The target is a type II toxin-antitoxin system toxin of the death-on-curing family, from Pseudomonadota.

Target sequence: MNYLSLDELIDLHHAIISVSGGLAGVRDIGVLESILIHIQNEDYYPDLVAKLSHLMYAINKSHAFNDGNKRTSIMAGVYFLLKNGWEEDLVEAFAESMENVAVDIAANTISKETLEILIMFALSKT

Starting nanobody, numbered sequentially along the chain: EVQLVESGGGLVQAGGSLRLSCVASGISIKGYMLAWYRQPPGNERDWVATILLKWTFYADSVKGRFTVSRDNAKNTLYLQMNSLEPEDTATYYCWDTWNKIWGQGTLVTVSS

All structures and binding changes described here are computed predictions, not measurements.

Round 1 makes the substitution L52R, after which the predicted affinity for the target is far lower. The binder's Leu52, in the CDR2 loop, rests against the target's Tyr79 and Leu82, and with arginine there the nanobody can no longer be placed with confidence. A long, charged side chain is probably a poor match for this hydrophobic stretch of helix. The starting design remains the parent sequence, the best so far and the base for the next substitution.

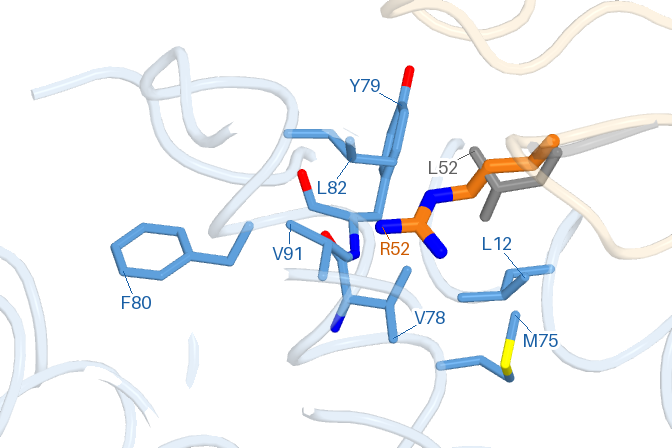
L52R laid onto the parent's pose near target Tyr79 and Leu82, with the old side chain in gray, the new one in orange and target residues in blue. In every panel, a dashed line is a polar contact in that particular model; only those that persist from model to model count as bonds in the text.

In the round 2 variant, M33K with T97K, predicted recognition of the target is poorer. In the parent, CDR1's Met33 lies against target Glu8, Leu12 and Tyr79, while CDR3's Thr97 touches target Glu8 and hydrogen bonds to Asp11. Lysines might seem natural partners for those acids, yet no reliable pose emerges. Losing methionine's greasy packing may outweigh any attraction, though either substitution could be responsible.

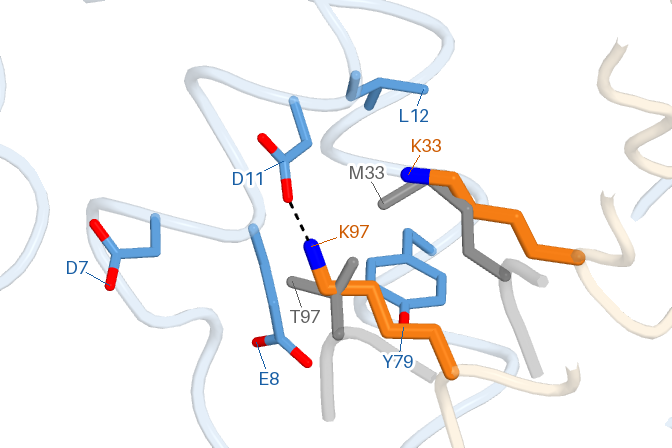
M33K and T97K with target Glu8, Asp11, Leu12 and Tyr79.

Round 3 pairs K54Y with T97K, and the predicted consequence for complex formation is a loss. The binder's Lys54 leans on target Glu92 and forms a salt bridge with Glu96, which a neutral tyrosine cannot do. The variant's placement is uncertain. T97K has now been part of two setbacks, which makes it suspect without isolating it.

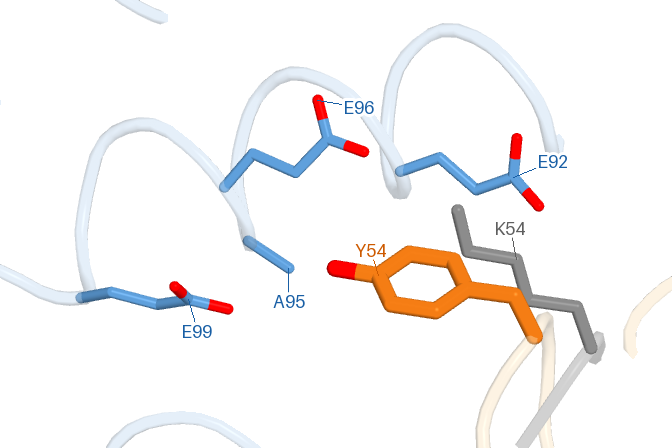
K54Y beside target Glu92, Ala95 and Glu96.

In round 4, one change is made to the binder: W95N. The predicted outcome for binding is a decline. Trp95, in CDR3, only grazes target Asp11, so direct contacts hardly explain why the variant finds no convincing pose. The large ring may instead support the nanobody's own loop.

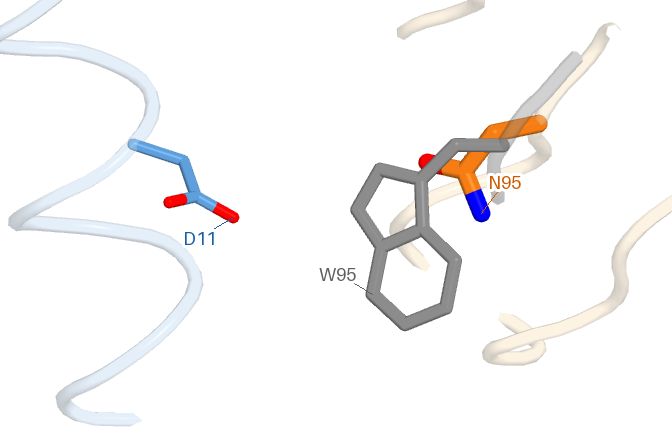
W95N with target Asp11.

In the presence of L52V and Y58H, round 5's substitutions, modelled binding appears diminished. Valine keeps binder position 52 hydrophobic but has less reach toward target Tyr79 and Leu82. The binder's Tyr58 meets target Ser18 through a backbone hydrogen bond, which need not depend on its ring. That hints at valine as the problem, but with paired changes and no dependable structure it is only a guess.

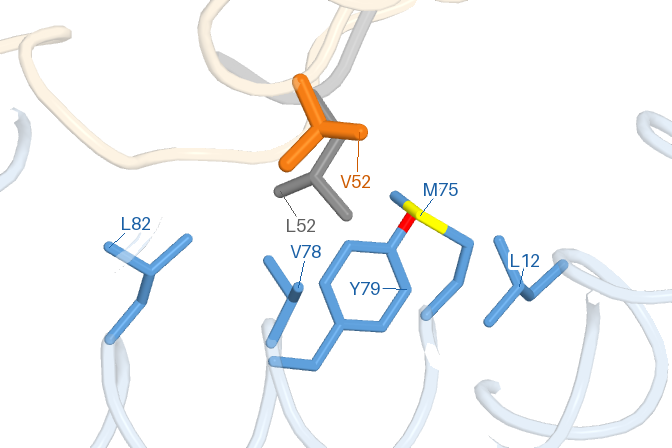
L52V facing target Val78, Tyr79 and Leu82.

Round 6 tries F57M, which for this binder is predicted to hinder binding. Phe57, in CDR2, covers Ala15, Ile16 and Val19 on a target helix. Methionine is also hydrophobic, yet it leaves the docking uncertain, suggesting that this patch prefers a flat, rigid ring to a flexible chain.

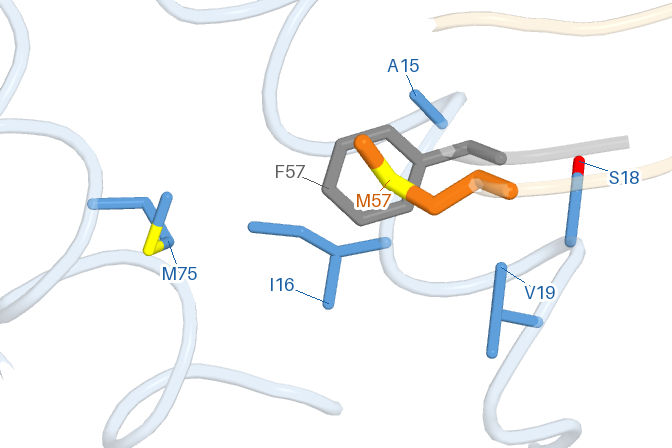
F57M alongside target Ala15, Ile16 and Val19.

After F57Y and Y58K in round 7, the predicted affinity is higher. The binder's new Tyr57 keeps an aromatic ring on target Ala15, Ile16 and Val19 and adds a hydroxyl. At binder position 58, the backbone hydrogen bond to target Ser18 disappears, and lysine just brushes Ser18 and Val19. These contacts do not reveal the source of the gain. Both substitutions enter the parent sequence.

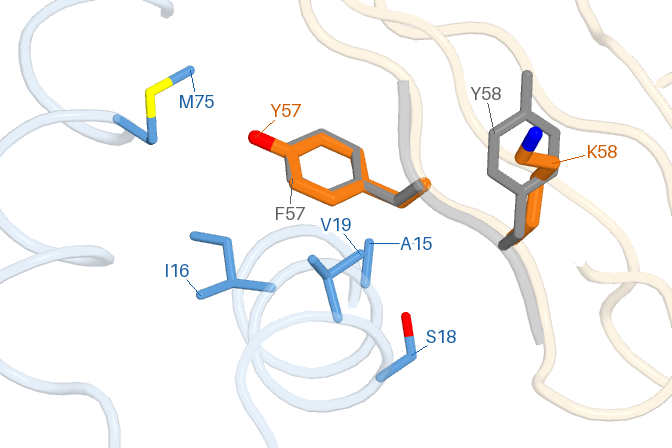
F57Y and Y58K with target Ala15, Ile16, Ser18 and Val19.

In round 8's W55K variant, predicted recognition is much poorer. The binder's Trp55 spreads across target Met75, Val78, Glu92 and Ala95, and the lysine variant has no trustworthy pose. A possible charge pairing with Glu92 seems a poor trade for the broad indole ring on a largely nonpolar surface.

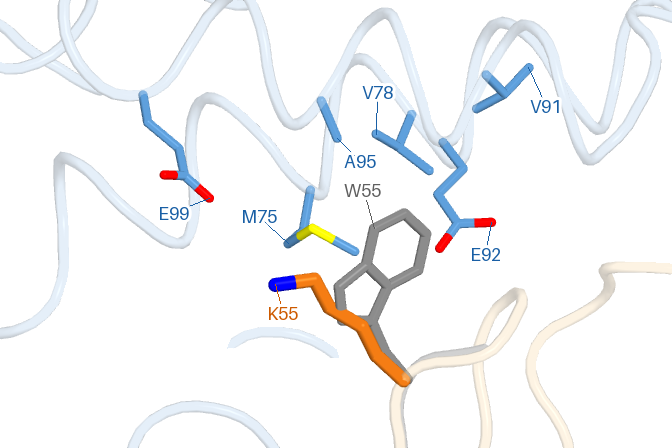
W55K among target Met75, Val78, Glu92 and Ala95.

Round 9 brings Y32H, and its computed consequence for complex formation is a large gain. Neither tyrosine nor histidine at this CDR1 position keeps a steady contact with the target, so the contacts offer no explanation. The smaller ring might change how the loop presents neighbours such as the binder's Met33. His32 is carried forward.

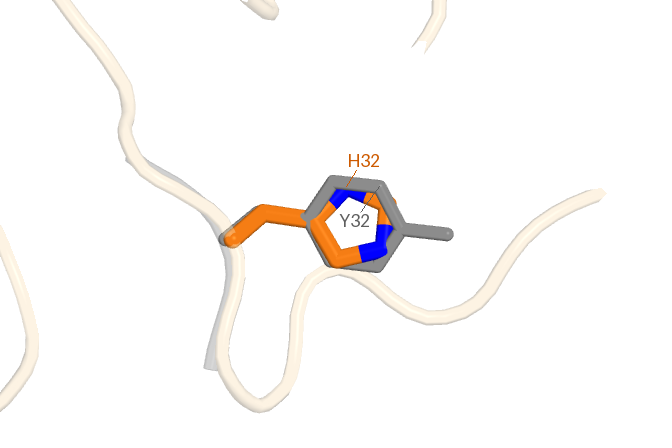
Y32H, with no target residue near enough to be drawn.

The change in round 10 is K30I, and the predicted result is a decline in binding. CDR1's Lys30 lies against target Glu88, whereas isoleucine scarcely reaches it. A long, positive side chain plausibly suits this acidic neighbour better than a short, branched hydrophobic one.

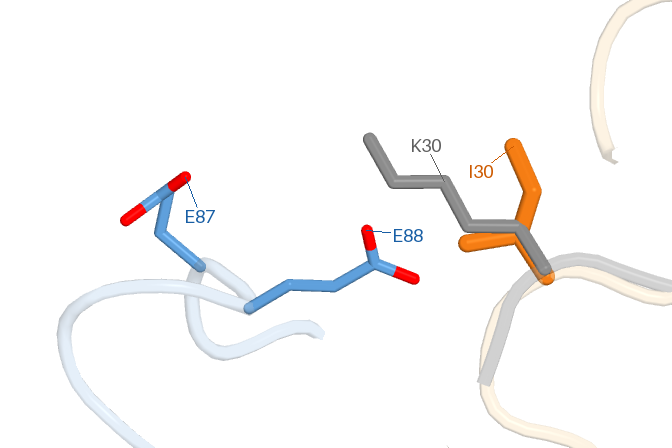
K30I near target Glu87 and Glu88.

With Y57F present in round 11, modelled binding appears diminished. The restored phenylalanine still covers target Ala15, Ile16 and Val19, although the binder's Thr50 loses its contact with Ala15. Because Lys58 stays put, this reversal isolates position 57 and shows that tyrosine is preferred in the current parent sequence. Its hydroxyl may adjust how the ring sits, but no hydrogen bond to the target is evident.

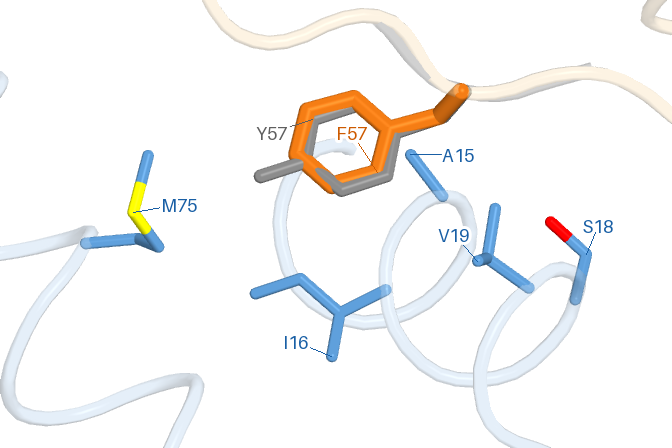
Y57F over target Ala15, Ile16 and Val19.

Round 12 combines L53V and Y57R, a pair predicted to hinder binding severely. The binder's Leu53 contacts target Leu82, Glu88, Val91 and Glu92, and the shorter valine gives up Val91. Arg57 still lies on the patch that tyrosine covered, but brings a charge to a nonpolar surface. Either substitution could be costly.

The effects spread, too. The binder's Met33, Trp47 and Trp98 lose touch with target Glu8, His14 and Asn2, respectively. A new backbone hydrogen bond from binder Gly31 to target Glu88 and new packing of Trp98 on target Leu82 apparently do not compensate.

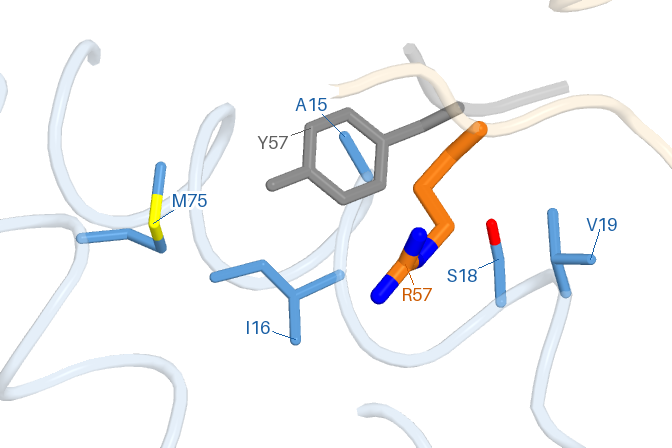
Y57R with target Ala15, Ile16 and Val19.

After round 13's G31H and Y57N, the expected affinity is far lower. CDR1's Gly31 sits at the fringe of target Tyr79, Leu82 and Glu88, where histidine could crowd the interface or strain the loop. Asparagine at binder position 57 replaces the aromatic ring with a small polar group. The complex is too uncertain to show either effect, though the result fits the other ringless variants at 57.

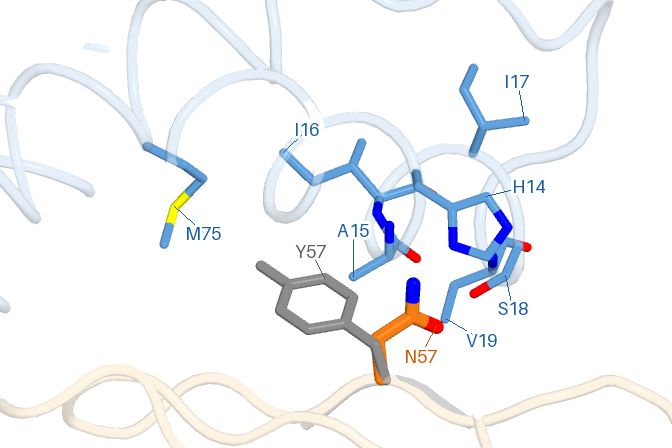
Y57N laid onto the parent's pose, by target Ala15, Ile16 and Val19.

In the round 14 variant, W55Y with W98K, predicted recognition is much poorer. Tyrosine offers less surface than the binder's Trp55 to the patch around target Met75 and Val78. CDR3's Trp98 rests on target Asn2 and Lys83, so lysine there could bring like charges together. No reliable pose is found, and the two substitutions cannot be judged separately.

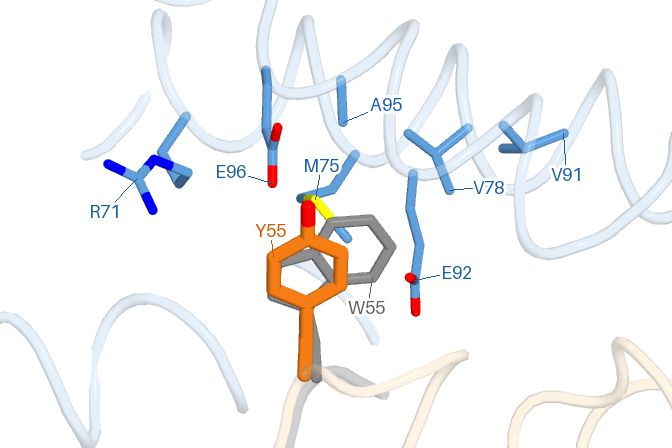
W55Y among target Met75, Val78, Glu92 and Ala95.

Round 15 introduces K58R, which makes essentially no difference to predicted complex formation. Like lysine, arginine only skims target Ser18 and Val19, as might be expected of a conservative swap at the rim of the interface. The parent sequence keeps Lys58.

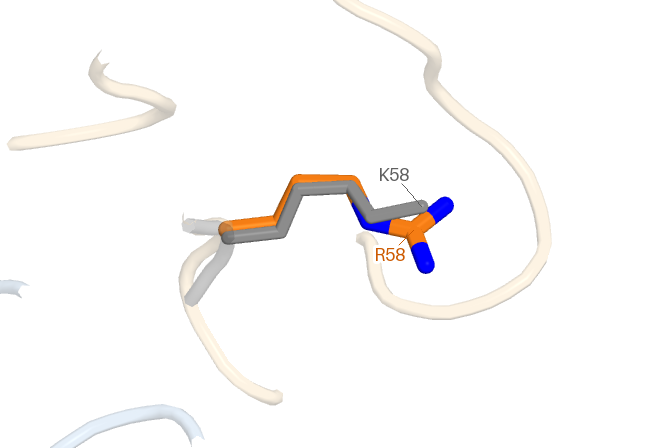
K58R, with no target residue close enough to appear.

In round 16 the binder receives T97S, and the predicted outcome for binding is an improvement. In the current parent, Thr97 touches target Glu8 but no longer hydrogen bonds to Asp11. Serine keeps the Glu8 contact, and the neighbouring binder residue Trp98 gains a backbone hydrogen bond to that glutamate. Dropping threonine's methyl group may let CDR3 settle against the helix. The binder's Thr50 loses target Ala15, as in round 11, so that contact seems dispensable. Ser97 is kept.

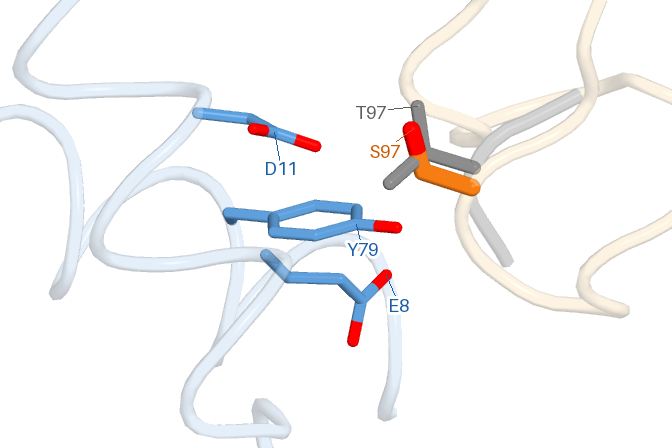
T97S near target Glu8, Asp11 and Tyr79.

The best design overall carries Y32H, F57Y, Y58K and T97S. Its interface is modelled with confidence, and its predicted binding is far better than the starting nanobody's.

Final sequence: EVQLVESGGGLVQAGGSLRLSCVASGISIKGHMLAWYRQPPGNERDWVATILLKWTYKADSVKGRFTVSRDNAKNTLYLQMNSLEPEDTATYYCWDSWNKIWGQGTLVTVSS

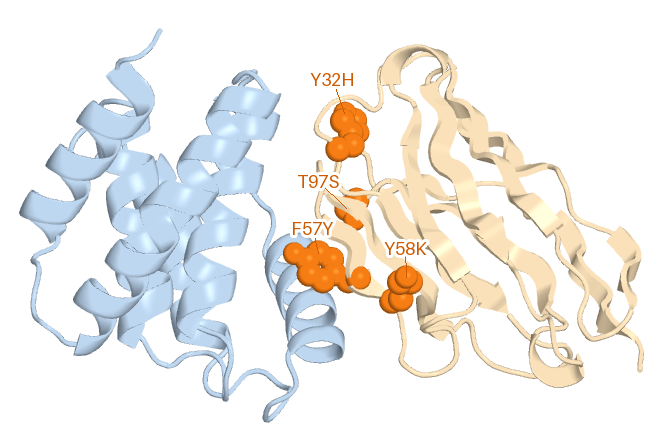
The final complex, with the target in pale blue, the binder in pale orange and the side chains of Y32H, F57Y, Y58K and T97S as orange spheres.

Against this target, the predictions favor a binder whose CDR2 lays sizeable hydrophobic side chains on the helices. That means leucine at 52 against target Tyr79 and Leu82, tryptophan at 55 against Met75 and Val78, and an aromatic ring at 57, preferably tyrosine, over Ala15, Ile16 and Val19. The binder's Met33, Trp47, Leu53 and Trp98 extend this packing, though none is tested alone. Its Lys30 and Lys54 meet the target's acidic Glu88 and Glu96.

The predictions also favor a small serine at binder position 97, along with histidine at 32 and tryptophan at 95, both of which matter despite little or no direct contact. Position 58 accepts lysine or arginine. What they disfavor is putting charge at 52 or 55, removing the ring at 57, or trading Lys30 for isoleucine. Nearby acids on the target are not reason enough to add a lysine, especially where it would replace hydrophobic packing.